# Mutations in a minibinder against a tetratricopeptide repeat protein

The target is a tetratricopeptide repeat protein from Bacillaceae.

Target sequence: MNNNYRVKIEEARDLLKKGHPKEAIEYFSKLTNEAKAPGEVFLYAAMTYDNVGNEEEAIPFYEEALNRGIENAKELRDCYVCLASSHRIEGNLFKSLAYLEQAKEKLPGDSVIAVFTALTLFDGKEFSKAVNELGNTLLDETENKELLNYERALREYFKSI

Starting minibinder sequence: SDRDDLDDPADRAAYDAFDRQIQALRERIQTTDLTDPAVVEAFKAEARRIQERIQRYPRGSSVRRMAEKQLQYLFKAYLMLNWLEE

The two are predicted to dock like this:
């Protein structure tokens, strides 16, 4: 991302930190109208709208952040998680899962994405799939040798339930 | 909406009270000077206390099911607070 835009994002953050959300929103409105504005500008604009209670307005900004691209893996993950969460709140589990599947392609092996996928599957009453997701994530993240002694059997059980 | 499924006046009142608390917390976070890290930590503790009270309801209860959506709002508040501390 252009360092000039990173500085501008930090300026908006300082406004929010000092309790000036209207000024931050106006600043992001200007930034998001610039043709060269990177995905990160749209990400933080969306997070700002989201947290001031403009949740529906935030969704297209999260989507534009993804369309423009986000270079940092943590920021990309946060964008997917927030966008998927917004669709979960609206009861649109299909869209939430679609974005989490897209996130898995961009961030393979990311355990945070896997956990939010399981939560969304649980909301949709896909309980077997949710257990499979969480169980495989547990085995992927654990260093517990006693648990790993059962790894092959457990991965088969998660698939079969 | 999830609120429409709460016919019991007590359950509806509890849902509405948690919703009001969560939305008021979100608004206060955005309109308070957060420069002092102790202020940020106080907001995080308040959010945690709301989560703990919701979670004392039985799993599967109408209040807990209806309030789970509000827990996602609290998650986004936590994410925002972490960004502001960077």
């Amino acid at each position: 991302m252009n360092n000039n835009y990173r500085v501008k994002i930090e300026e908006a953050r300082d406004l929010l930190k000092k309790g000036h959300p209207k000024e931050a929103i106006e600043y992001f409105s200007k930034l998001t109208n610039e043709a060269k504005a990177p995905g990160e500008v749209f990400l933080y604009a969306a997070m700002t709208y989201d947290n001031v209670g403009n949740e529906e307005e935030a969704i297209p900004f999260y989507e534009e952040a993804l369309n423009r691209g986000i270079e940092n893996a943590k920021e990309l993950r946060d964008c997917y998680v927030c966008l998927a969460s917004s669709h979960r709140i609206e009861g649109n589990l299909f869209k939430s899962l679609a974005y989490l599947e897209q996130a898995k392609e961009k961030l393979p092996g990311d355990s945070v994405i896997a956990v939010f996928t399981a939560l969304t599957l649980f909301d949709g009453k896909e309980f077997s799939k949710a257990v499979n997701e969480l169980g495989n994530t547990l085995l992927d993240e654990t260093e517990n040798k006693e648990l790993l002694n059962y790894e092959r059997a457990l991965r088969e059980y998660f698939k079969s339930i | 909406s999830d609120r429409d499924d709460l016919d019991d006046p007590a359950d509806r009142a509890a849902y509405d009270a948690f919703d009001r608390q969560i939305q008021a917390l979100r608004e206060r976070i955005q309109t308070t000077d957060l420069t002092d890290p102790a202020v940020v930590e106080a907001f995080k503790a308040e959010a945690r206390r709301i989560q703990e009270r919701i979670q004392r309801y039985p799993r599967g209860s109408s209040v807990r099911r209806m309030a789970e959506k509000q827990l996602q709002y609290l998650f986004k508040a936590y994410l925002m607070l972490n960004w502001l501390e960077e």

All structures and binding effects described here are computed, not measured.

## 1. W83I

Binder W83, on helix 3, rests against target I9, R13, L16 and Y44, and its backbone hydrogen-bonds to R13. Mutation to isoleucine is predicted to destabilize the complex, so the starting design remains the best design so far. I83 keeps the backbone bond and meets target D78, but loses the tryptophan's packing. It is probably too small to span the surface that the indole ring covers.

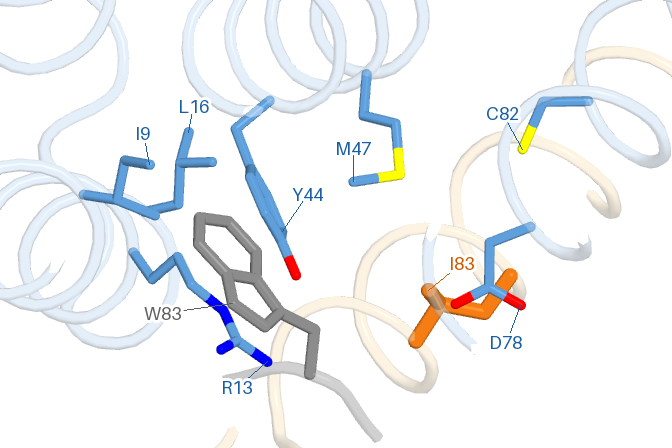
W83I near target I9, R13, L16, Y44 and D78, with the old side chain in gray, the new one in orange and target residues in blue. Each close-up shows one of several predicted models, with close polar atoms joined by dashes; the text counts only contacts that most of the models share.

## 2. L79E

This variant puts glutamate in place of binder L79, a helix 3 residue that contacts target M47 and D78. It ranks far worse and is dropped. The binder cannot be placed reliably on the target, so the new contacts are unknown. A carboxylate would plausibly be repelled by D78 and poorly solvated beside the nonpolar M47.

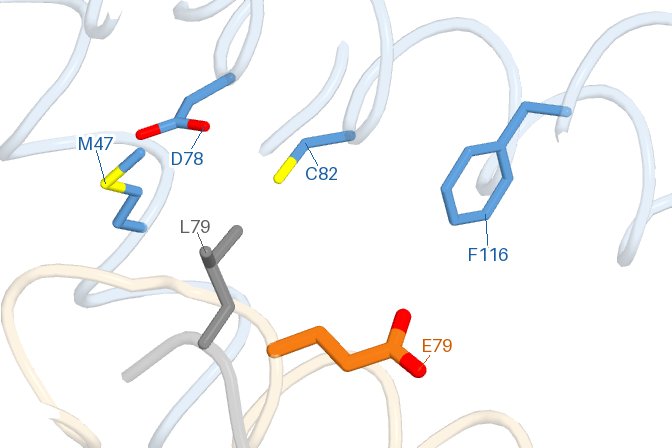
L79E with target M47, D78, C82 and F116.

## 3. Q30E

On binder helix 1, Q30 lies against target N51 and V52, and Q30E turns its amide into an acid. Predicted binding is weaker, and the mutation is not kept. E30 still touches V52 but no longer N51. A long, charged side chain may be costly here, since approaching the valine would shield it from water without supplying a countercharge.

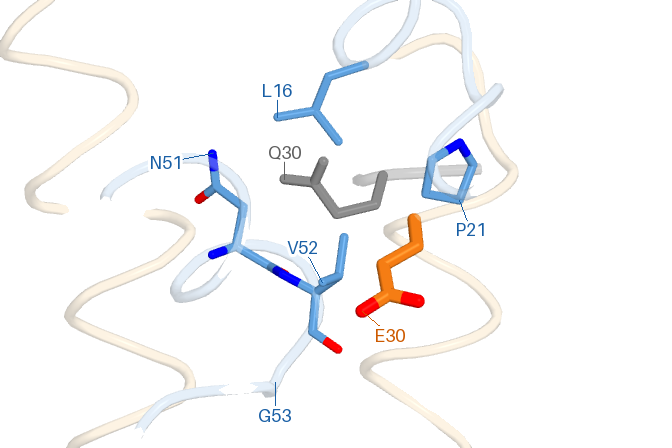
Q30E with target P21, N51, V52 and G53.

## 4. M80F

Phenylalanine replaces binder M80, which extends from helix 3 to target M47 and N51. The variant ranks about the same, leaving the best design so far unchanged. F80 retains N51 and exchanges M47 for target L16, while binder W83 gains contact with target F28. One hydrophobic contact appears to compensate for another.

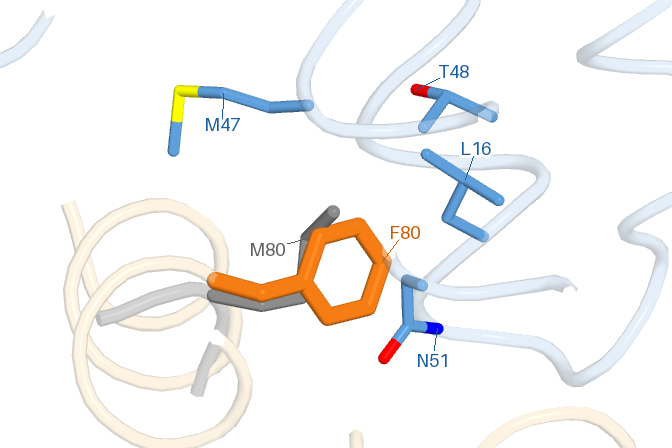
M80F among target L16, M47, T48 and N51.

## 5. Q72K

Binder Q72, on helix 3, hydrogen-bonds to target S85 and leans on R88 and I89. With lysine there, predicted binding is essentially unchanged, and glutamine stays. K72 keeps the R88 and I89 contacts and forms a salt bridge with target D123 in place of the S85 bond. The new ion pair may simply offset what is lost, including the hydrogen bond from binder R26 to the target D50 backbone.

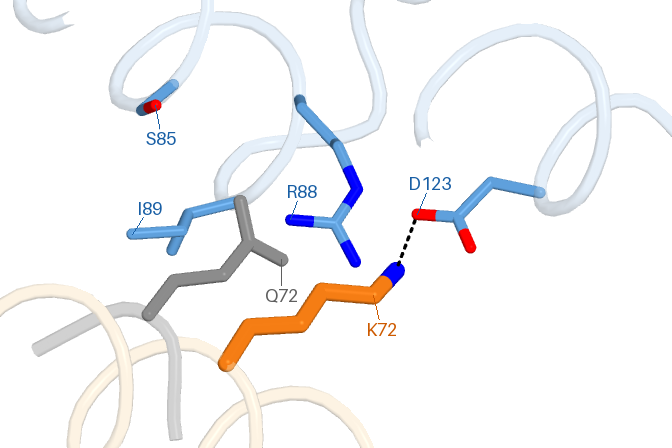
Q72K with target S85, R88, I89 and D123.

## 6. K76L

Leucine is substituted for binder K76, a helix 3 residue that forms a salt bridge with target D50, hydrogen-bonds to S86 and touches C82. The variant is expected to be a weaker binder and is set aside. L76 sits against target S85 and I89 instead. These contacts apparently cannot make up for the charge pairing and hydrogen bonding of the lysine's amino group.

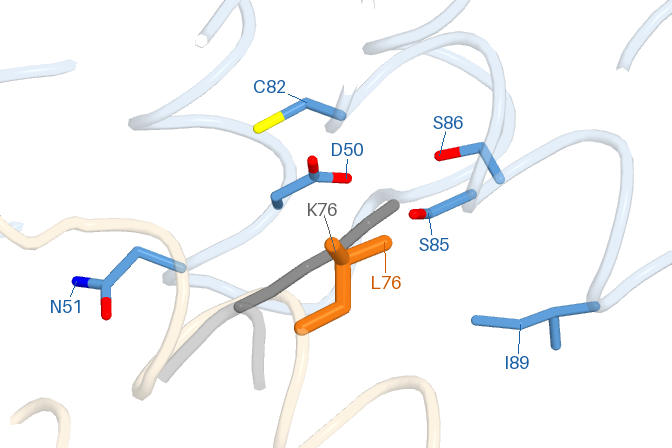
K76L with target D50, C82, S85, S86 and I89.

## 7. L79A

L79A trims the helix 3 leucine that contacts target M47 and D78 down to a methyl group. The design ranks worse, so leucine is retained. A79 only grazes target M47 and C82. Since alanine introduces no charge, the likely cost is the loss of nonpolar bulk that fills the space between the binder helix and the target.

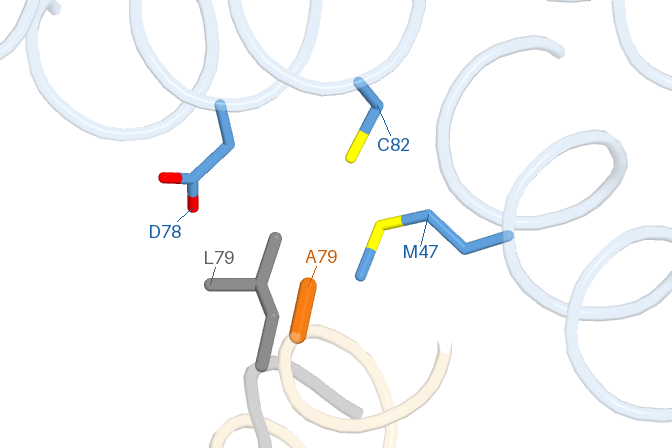
L79A beside target M47, D78 and C82.

## 8. Y73Q

Binder Y73, on helix 3, lies across target E55 and I89. Changing it to glutamine is predicted to destabilize the complex, and the change is discarded. Q73 makes a hydrogen bond to E55 but gives up I89. This suggests that a broad ring against the isoleucine is worth more than a polar bond for which water can compete.

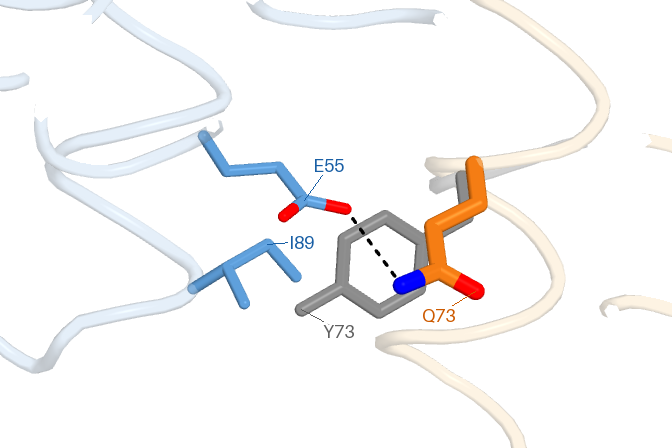
Y73Q with target E55 and I89.

## 9. K69E

This mutation reverses the charge of binder K69, which touches target I89 from helix 3. Predicted binding is weaker, so lysine stays. E69 makes only marginal contact with I89, and binder Q72 loses its hold on target S85 and R88. Repulsion from target E90 is a possible cause, as K69 comes close enough to pair with that glutamate in several other variants.

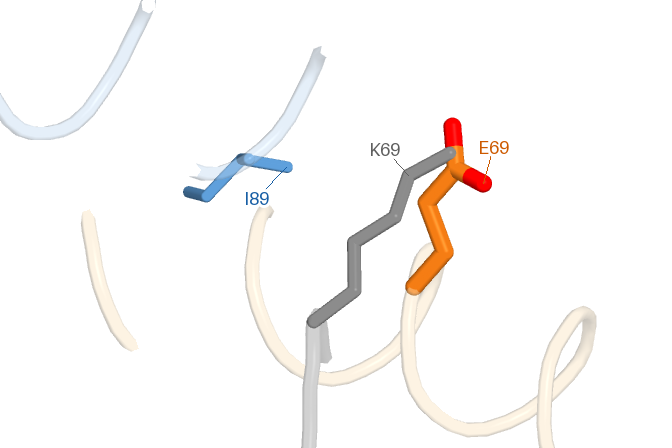
K69E beside target I89.

## 10. K76Y

Tyrosine takes the place of binder K76, the helix 3 lysine that engages target D50, C82 and S86. The result is expected to be a much weaker binder and is not carried forward. The prediction yields no trustworthy bound arrangement to inspect. A rigid, uncharged ring cannot form the D50 salt bridge and may also be too wide for a site that accommodates a slender lysine.

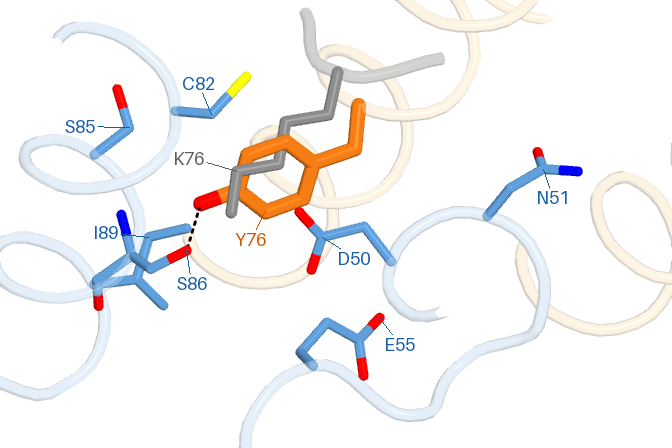
K76Y with target D50, E55, C82, S85 and S86.

## 11. K76H

Here binder K76 becomes histidine, changing the group that pairs with target D50 and hydrogen-bonds to S86. The variant ranks worse, and lysine is again retained. H76 hydrogen-bonds to both residues and contacts target C82 and S85, but the salt bridge is gone. Histidine is mostly uncharged at neutral pH, so this result, together with those for leucine and tyrosine, suggests that the site favors a full positive charge.

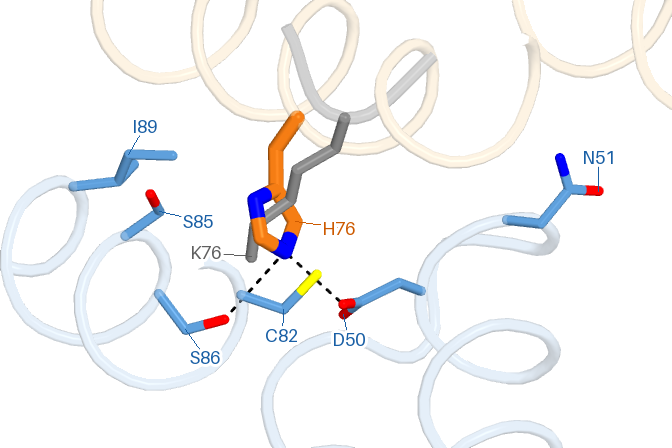
K76H with target D50, C82, S85 and S86.

## 12. Q30R

Arginine replaces binder Q30, the helix 1 neighbor of target N51 and V52. The mutation is predicted to destabilize the complex, and the starting sequence is still the best design so far. R30 touches V52 and hydrogen-bonds to its backbone, but loses N51. Because glutamate also does poorly here, the position seems to disfavor long, charged side chains of either sign.

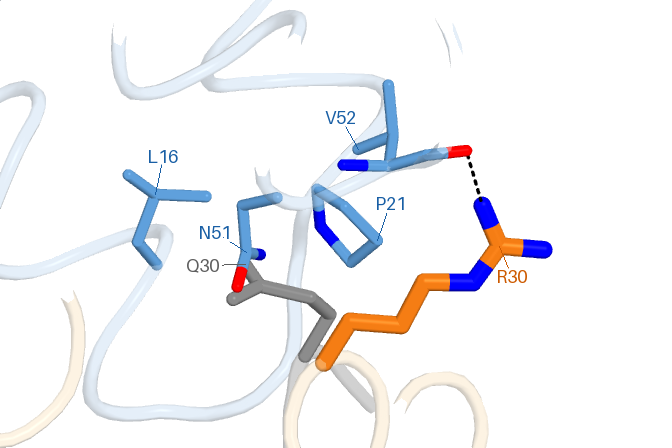
Q30R with target L16, P21, N51 and V52.

## 13. Q30A

Q30A shortens the same helix 1 glutamine, which rests on target N51 and V52, to alanine. Predicted binding is stronger, and this variant becomes the best design so far. A30 lightly brushes target L16, G19, H20, P21, N51 and V52, while binder Q72 adds packing against target S85. With no close contact from the alanine itself, the gain may come from relieving crowding or from no longer having to bury a polar group.

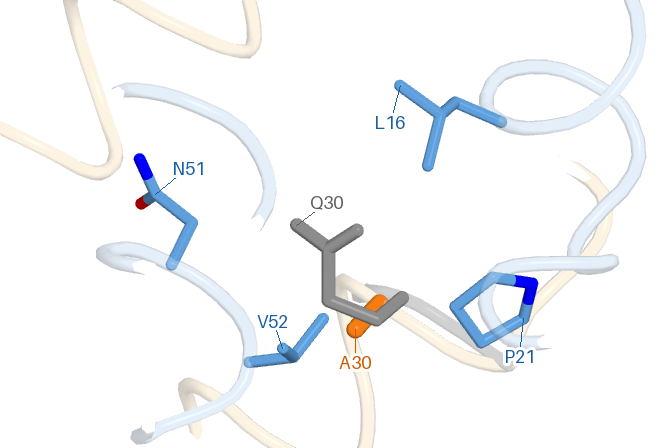
Q30A with target L16, P21, N51 and V52.

## 14. A77S

In the design carrying Q30A, binder A77 on helix 3 hydrogen-bonds through its backbone to target N51. Mutation to serine is predicted to stabilize the complex, so the best design so far now carries both Q30A and A77S.

S77 has only slight contact with N51. Elsewhere, binder K69 gains a salt bridge to target E90, and binder Y73 both touches and hydrogen-bonds to that glutamate, while binder Q72 loses contacts with target S85 and R88. Similar shifts occur in variants that rank worse, so the contacts do not explain the gain.

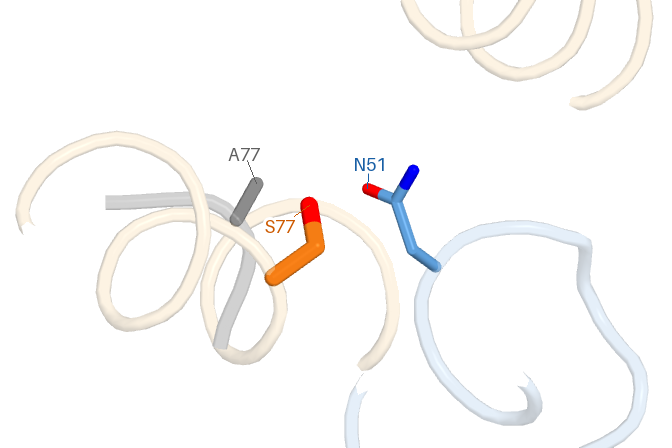
A77S beside target N51.

## 15. L79F

With Q30A and A77S in place, phenylalanine replaces binder L79 where helix 3 meets target M47 and D78. The variant ranks worse and is dropped. F79 loses both contacts and merely skims target S85, and neighboring binder M80 loses target T48 and N51. The ring probably fits poorly in the leucine's space. Taken with alanine and glutamate, it suggests that size and shape matter here as well as hydrophobicity.

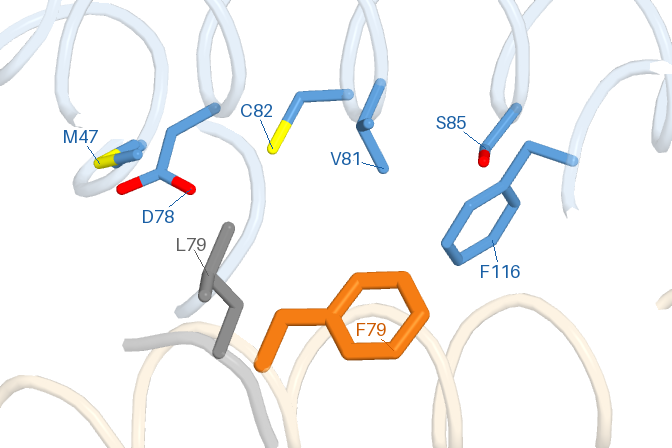
L79F with target M47, D78, V81, S85 and F116.

## 16. W83I

Isoleucine is now substituted for binder W83 in the design with Q30A and A77S, where the helix 3 tryptophan still covers target I9, R13, L16 and Y44. Predicted binding is much weaker, and tryptophan stays. I83 preserves the backbone hydrogen bond to R13, but its packing moves to target M47 and D78, and binder L79 loses M47. As in the starting design, the likely cause is that the indole's patch is left uncovered.

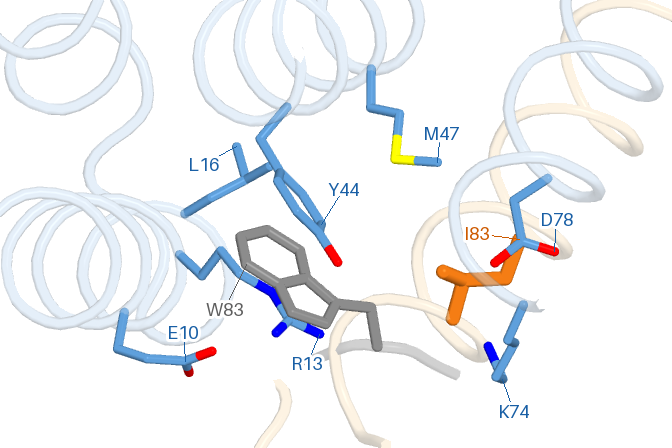
W83I with target R13, L16, Y44, M47 and D78.

## 17. W83L

In the same design, W83L exchanges the binder tryptophan lying against target I9, R13, L16 and Y44 for leucine. This variant ranks far worse and is not kept. Like isoleucine, L83 holds the backbone bond to R13 and settles against target M47 and D78, both of which binder L79 loses. Differently branched side chains thus behave alike, which suggests that the site needs the reach and flat surface of the indole.

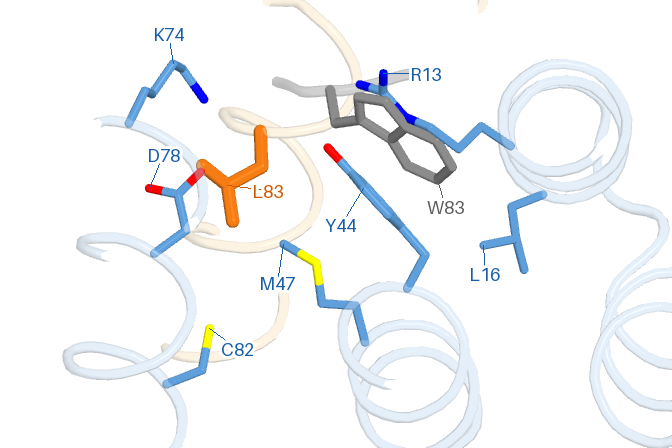
W83L with target R13, L16, Y44, M47 and D78.

## Final design

The best design overall carries Q30A and A77S and ranks far better than the starting design. Its interface is predicted with confidence.

Final sequence: SDRDDLDDPADRAAYDAFDRQIQALRERIATTDLTDPAVVEAFKAEARRIQERIQRYPRGSSVRRMAEKQLQYLFKSYLMLNWLEE

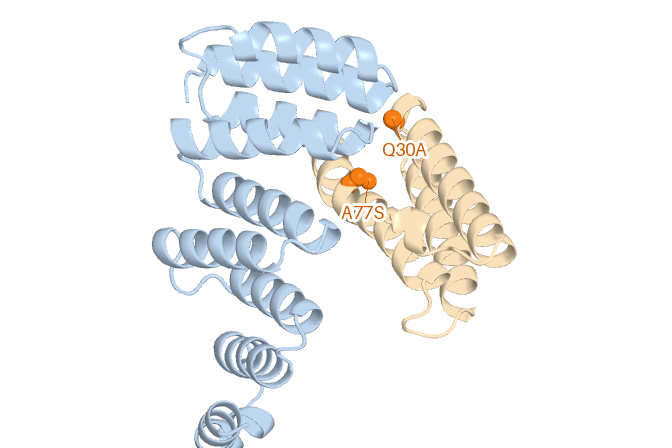
The whole final complex, with the target in pale blue, the binder in pale orange and the side chains changed by Q30A and A77S as orange spheres.

## What the target wants from a binder

The predictions favor an interface carried mainly by binder helix 3. Near its end, they favor tryptophan at 83, spread over target I9, R13, L16 and Y44, and a medium-sized aliphatic residue, leucine, at 79 against target M47 and D78. Binder position 80 accepts methionine or phenylalanine about equally.

Earlier in the helix, the preferred side chains complement the target's acids. Lysine at 76 pairs with target D50 and hydrogen-bonds to S86, lysine at 69 pairs with target E90, and tyrosine at 73 covers target E55, I89 and E90. Binder position 72 tolerates glutamine or lysine, and serine ranks above alanine at 77 for reasons that remain unclear. On helix 1, a small side chain is favored at 30, facing target N51 and V52. Binder R26 forms a modelled salt bridge with target E55, though no variant tests its contribution.

The predictions argue against acidic residues at binder positions 69 and 79, long charged residues at 30, and glutamine in place of the ring at 73. They also disfavor giving up the positive charge at 76, putting a much smaller or an aromatic side chain at 79, and replacing the indole at 83 with a smaller aliphatic group.